# A nanobody against the loops and strands of XisI

The nanobody covers a patch of XisI, a protein from Bacteroidota, where loops border several strands. One loop presents an asparagine, a valine and a proline in a row, two others each offer an aspartate, and the strands contribute a group of leucines.

Target sequence: MEKIKQYQQIIASTLKEYATSNVPGMEDEVLLDFENNHFQLVTVGWNDGKYLFLPLFHLDIKPDGKIWLMVNNTDVRIAEVLVTKGVPRMDIVLGFQPQAIREYSDYAAA

Starting nanobody: QVQLVESGGGLVQAGGSLRLSCAASGSDFDDLAMGWYRQAPGKQRELVAAITRGGSTNYADSVKGRFTISRDNAKNTVYLQMNSLKPGDTAVYYCNLEAPRDGRRHSYWGQGTQVTVSS

Folding the sequences together gives this model.
């Protein structure tokens, strides 16, 4: 229970750190659902007449307290960023990978 | 894939001017924006200015009215004209390009060029 609250704060602060729009006409928006443990960074707006909506990060905290990285559409190694902020590697799951592949990573398989 | 080559940094007296240039090569896709960031010792990297292919711009409040960003799309080159320089503008200046590719956002960075403003 306290671990889940700790992870919620680490995720929220991390997403805010990366929510830095540098493209004119676009914004990086942090979406935080602490009740259901869904967390997202999205970039959205107009780029020279083209409308763009792109989830950059999506993370879930599962009932067992592990963090599942479901989306990373960036060059940032966000799982390693979480490790530097105190999340053990075995509490992180690379959810965008097939389960068989996860067994050979430095992170939890499930 | 994309390489950024910067030039134009150096040492200048307060009140002086410098012009930075950055050429992008190896790219075969549209960028969302090019721009300049800076990082002083012990500080976080911060946006200075950004410009889209269509000419839309963002500037940090601290440089508005003194710096002008421009670009030559035919040469994939971005320029930063820095006027009325202050000692507080001293930093390493990094060229940046933001591009979409395969549903992802890719950020490319130059090696940086030192700007030093003496009083």

Numbering runs sequentially along each chain and follows no antibody scheme. All structures and binding outcomes here are computational predictions, and none has been measured.

## CDR3 and the target's strands

The first candidate carries R105F. The binder's R105 forms a salt bridge with target D28, rests against L56 and pairs its backbone with that of N73. The edit is predicted to destabilize the complex. Phenylalanine keeps the backbone bond and lies against target L54 and L56, but the added nonpolar contact apparently cannot replace what the flexible, charged arginine provides.

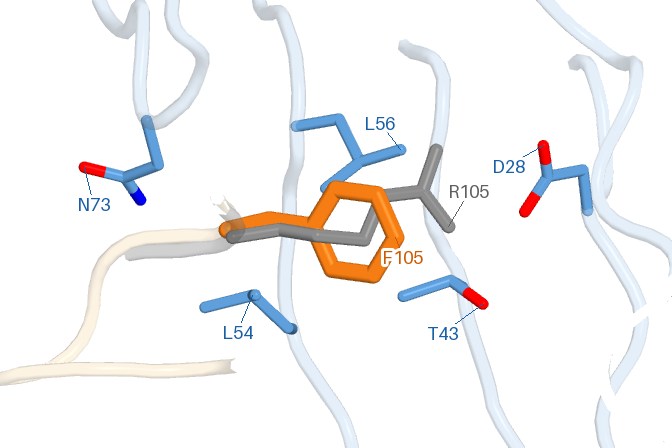
R105F beside target D28, L54, L56 and N73, with the old side chain gray, the new one orange and the target's residues blue. In every panel, a dashed line is a polar contact in that particular model; the description keeps to bonds found in a majority of the models.

## CDR2 and its CDR1 neighbour

T52R and R53K come together. Binder T52 sits against target P24 and hydrogen-bonds to D48, which also bonds to the backbone of binder R53. The pair is predicted to destabilize the complex severely, and no reliable binding mode emerges. Arginine may be too long for the threonine's place, though neither edit is isolated.

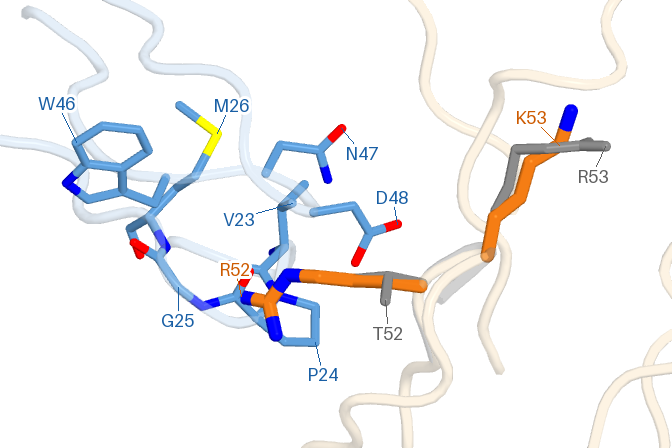
T52R and R53K overlaid on the earlier pose, near target V23, P24, N47 and D48.

Next, N58Y is paired with G103L in CDR3. Binder N58 leans on target P24, while G103 only grazes target L54 and N73. A large destabilization is predicted. The nanobody cannot be placed with confidence, so crowding at either site is only a guess.

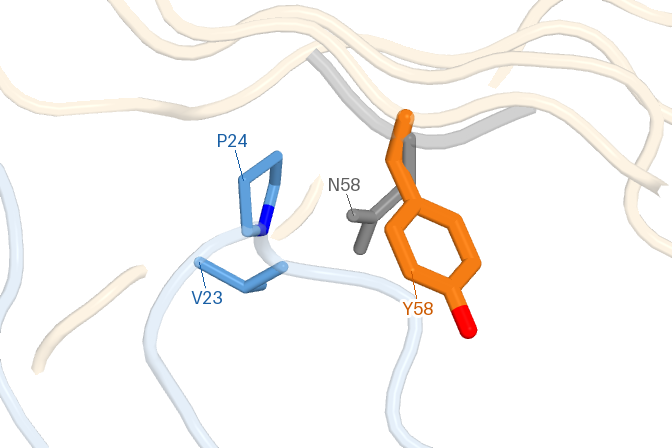
N58Y overlaid on the earlier pose, beside target V23 and P24.

R53E reverses the charge of the binder residue whose backbone bonds to target D48. This is predicted to destabilize the complex greatly. There is no dependable structure to inspect, but the arginine side chain seems to matter, perhaps because it suits the acidic surroundings.

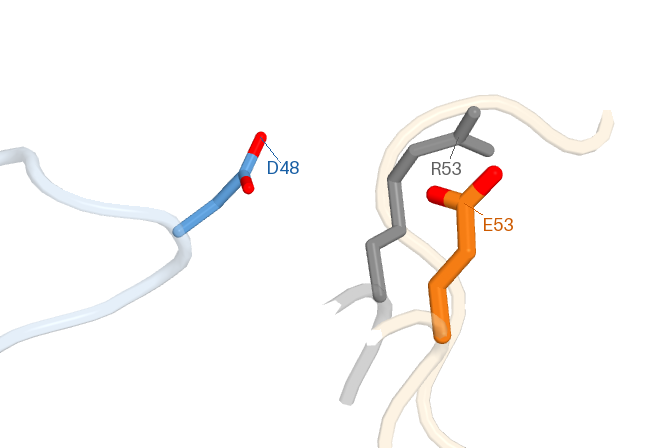
R53E with target D48.

In CDR1, A33S adds a hydroxyl to a small side chain resting on target V23. The edit is predicted to stabilize the complex, and this candidate becomes the current lead. Serine keeps the V23 contact, and binder A50 now meets target P24, suggesting a closer fit around that loop.

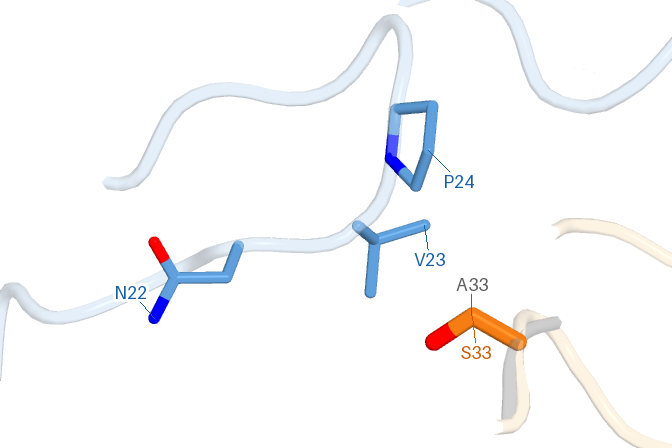
A33S beside target N22, V23 and P24.

T57L alters a CDR2 residue that merely brushes target P24. Predicted stability is essentially unchanged, and the edit is not kept. Leucine remains just as peripheral, and a new contact between binder L32 and target L52 brings no evident benefit.

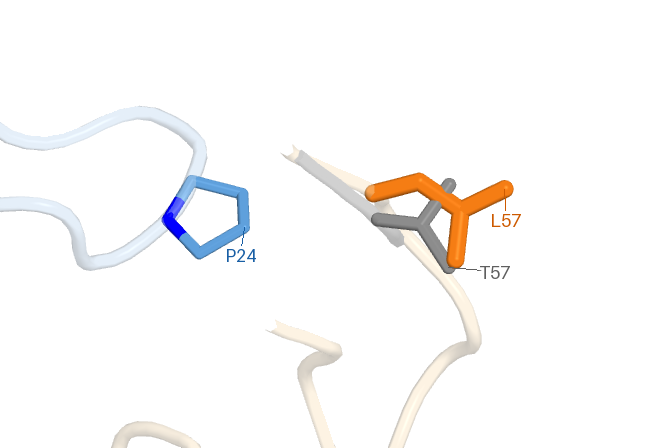
T57L beside target P24.

## Around the target's V23 and D75 loops

E98I and S107Y both change CDR3. Binder E98 lies against target V23, and the backbone of S107 bonds to target D75. Together they are predicted to stabilize the complex, and both join the current lead. I98 covers target N22 and V23, while Y107 keeps the backbone bond and reaches target T74 and V76. Binder S33 gains a hydrogen bond to the target's N22 backbone, and R105 adds contact with target T43 and a backbone pairing with D75. Isoleucine plausibly suits valine better than a carboxylate does, but this candidate alone cannot divide the credit.

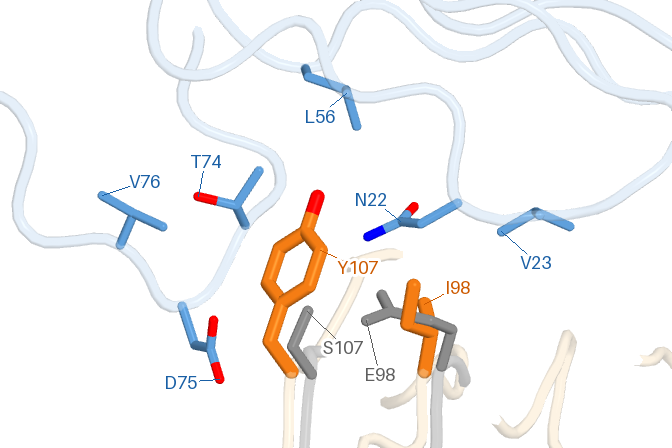
E98I and S107Y with target N22, V23, T74, D75 and V76.

A50I enlarges the CDR2 alanine that touches target P24. The prediction is a less stable complex. Isoleucine contacts target N22 and V23 instead, and binder L32, S33 and Y37 each lose an interaction with those residues. Disturbing these neighbours seems to outweigh the gains, which include a salt bridge from binder D30 to target K50.

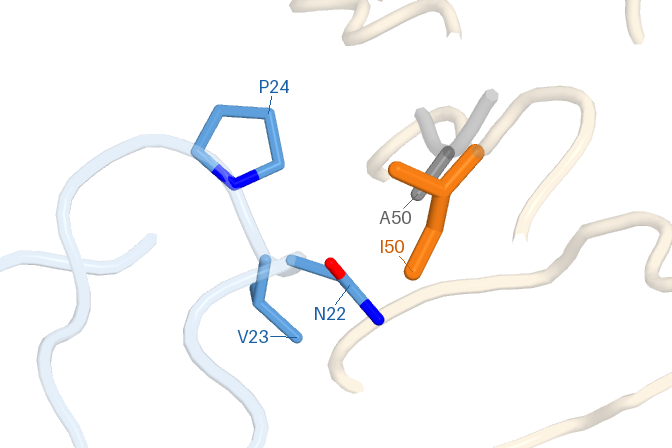
A50I beside target N22, V23 and P24.

R105P replaces an arginine that now rests on target T43 and L56 and pairs with the backbone of N73 and D75. It is predicted to destabilize the complex sharply, leaving no trustworthy placement. Proline lacks both arginine's reach and a backbone NH, so it probably disrupts packing and pairing alike.

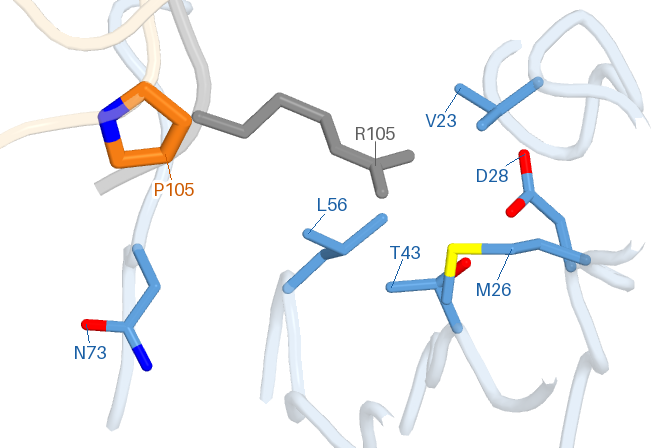
R105P overlaid on the earlier pose, near target D28, T43, L56 and N73.

I98E restores glutamate where isoleucine covers target N22 and V23, leaving binder Y107 in place. Strong destabilization is predicted. Glutamate hardly reaches either residue, and the hydrogen bonds from binder S33 to target N22 and from binder R53 to target D48 disappear. This suggests that nonpolar packing at position 98 drove much of the earlier paired gain.

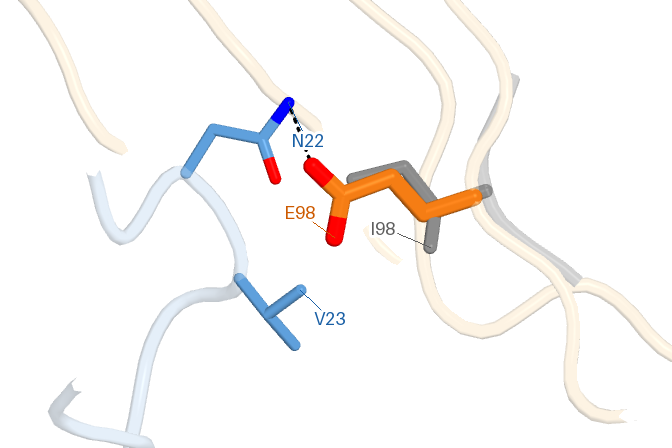
I98E beside target N22 and V23.

Another candidate combines A50I with P100L. Binder A50 touches target P24, whereas P100, in CDR3, has no consistent partner. The combination is predicted to destabilize the complex greatly. The nanobody shifts, carrying I50 over to target L54 and N73, while L100 finds no lasting contact. Binder L32, S33 and Y37 again lose interactions with target N22 and V23, a likely source of the penalty.

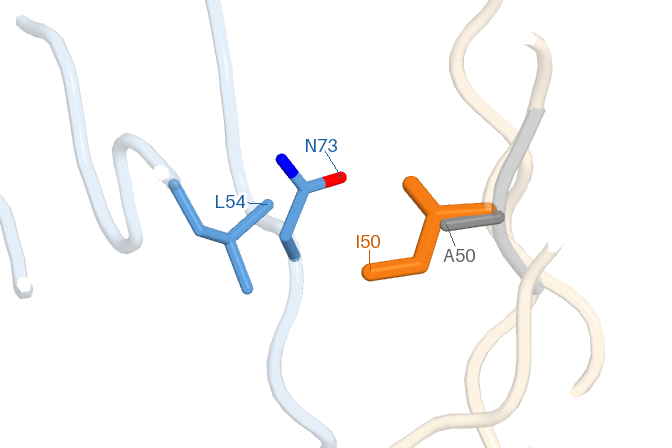
A50I near target L54 and N73, with the old binder overlaid on the new pose.

R105Y puts a polar aromatic where arginine meets target T43 and L56 and the backbone of N73 and D75. The modelled complex is heavily destabilized, with no well-defined arrangement. Taken with phenylalanine and proline, this suggests that the site prefers a long, flexible, positive side chain to a ring.

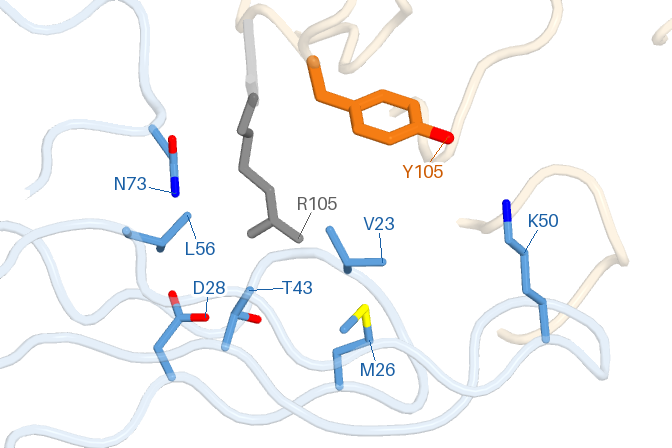
R105Y overlaid on the earlier pose, near target D28, T43, L56 and N73.

## The CDR2 turn at target D48

G54F adds a side chain to the binder glycine whose backbone bonds to target D48. It is predicted to destabilize the complex severely. Phenylalanine finds no stable partner, binder R53 also loses its bond to D48, and L32 no longer packs against target N47. The turn may need glycine's small size or its backbone freedom.

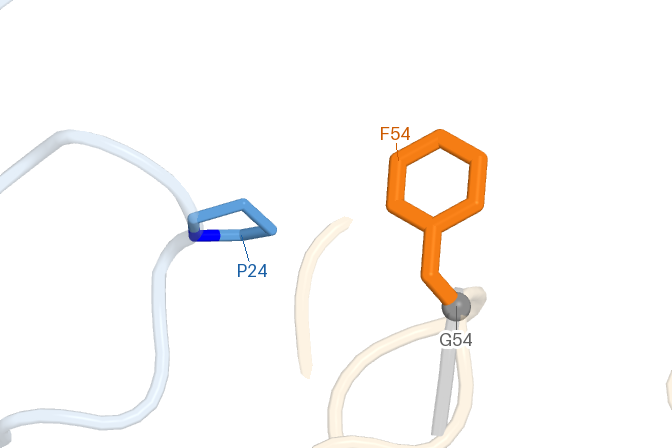
G54F near target P24, with the old binder overlaid on the new pose.

G54D places a smaller, acidic residue at the same contact with target D48. Here too the predicted destabilization is large. Aspartate only skims target P24, binder residues 52 to 54 all lose their bonds to D48, and S33 leaves target V23. Loss of glycine is the likely common cause, with charge repulsion possibly adding to it.

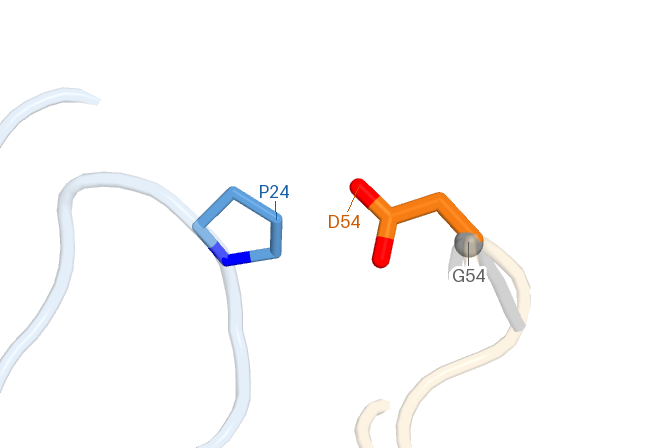
G54D near target P24, with the old binder overlaid on the new pose.

R53H and T57Y change, respectively, a backbone partner of target D48 and a residue at the fringe of target P24. They are predicted to destabilize the complex greatly. The nanobody moves, neither new residue holds a contact, and binder L32 lets go of target V23 and N47. Binder D31 also ends up near the like-charged target D48. Losing R53 would fit the earlier results, but tyrosine may contribute.

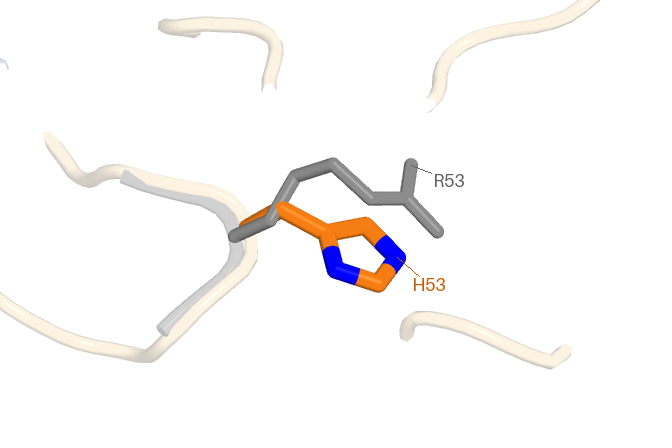
R53H, with the old binder overlaid on the new pose and no target residue close enough to draw.

## CDR3 and the flanks of CDR2

P100L now comes alone, replacing the proline that has no regular target contact. The edit is predicted to stabilize the complex and enters the current lead. Leucine lightly touches target L52 and L54, and the binder's framework L47 settles against target N22. Nonpolar contact may help, as may a freer backbone, though such glancing contacts do not fully explain the gain.

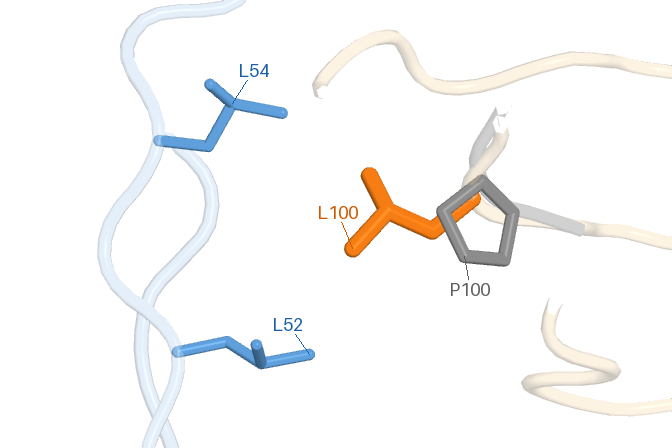
P100L beside target L52 and L54.

N58V arrives with I98Q. Binder N58 now bonds to the backbone of target S21 and touches P24, while I98 covers target N22 and V23. The pair is predicted to destabilize the complex. Valine keeps only the P24 contact, and glutamine bonds to N22 but gives up V23. Binder S33 loses its bond to target N22, and A50 its contact with target P24. The new hydrogen bond apparently cannot offset these losses, and either edit could be responsible.

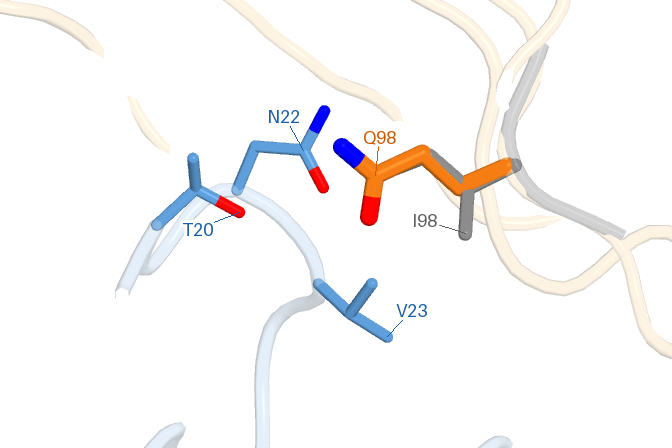
I98Q beside target T20, N22 and V23.

A50I is then paired with Y107S. Binder A50 now touches target N22 and P24, and Y107 lies on target T74 and V76 while its backbone bonds to D75. This candidate is predicted to stabilize the complex and becomes the current lead. I50 keeps both of alanine's partners, S107 keeps only the backbone bond, and binder S56 gains target P24. Binder L32, S33 and Y37 suffer the same losses as in earlier A50I candidates, so contacts explain little of the reversal. Isoleucine stays on P24 this time, perhaps helped by the altered CDR3, but neither edit can be credited alone.

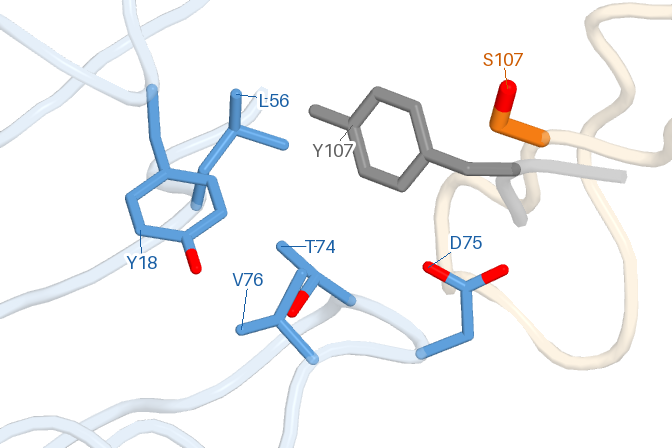
Y107S with target Y18, L56, T74, D75 and V76.

## The interface as a whole

That candidate is the best overall, carrying A33S, A50I, E98I and P100L. Its interface is confidently modelled, and its complex is predicted to be far more stable than the starting one.

Final nanobody: QVQLVESGGGLVQAGGSLRLSCAASGSDFDDLSMGWYRQAPGKQRELVAIITRGGSTNYADSVKGRFTISRDNAKNTVYLQMNSLKPGDTAVYYCNLIALRDGRRHSYWGQGTQVTVSS

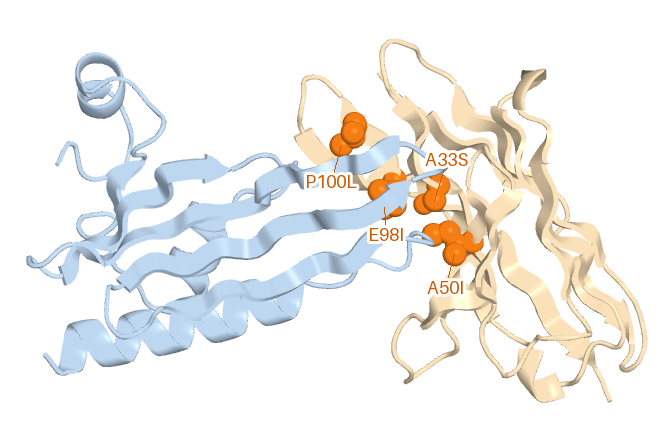
The final complex, with the target pale blue, the binder pale orange and side chains that differ from the start as orange spheres.

The predictions favor a binder that holds all three target loops. Around target N22, V23 and P24, they favor nonpolar isoleucine at binder position 98 and a small serine at 33, supported by framework Y37 and L47. Isoleucine at 50 depends on context, appearing in an improved design only alongside L100 and S107.

At target N47 and D48, they favor keeping binder L32 and the hydrogen-bonding turn of T52, R53 and G54. Along target N73 to D75, they favor backbone bonds from CDR3, with arginine at binder 105 reaching target D28 and L56, and leucine at 100 meeting target L52. Serine suffices at binder 107.

The binder changes to avoid, by these predictions, are rings at 105, an acid at 53 or 98, and replacement of the glycine at 54.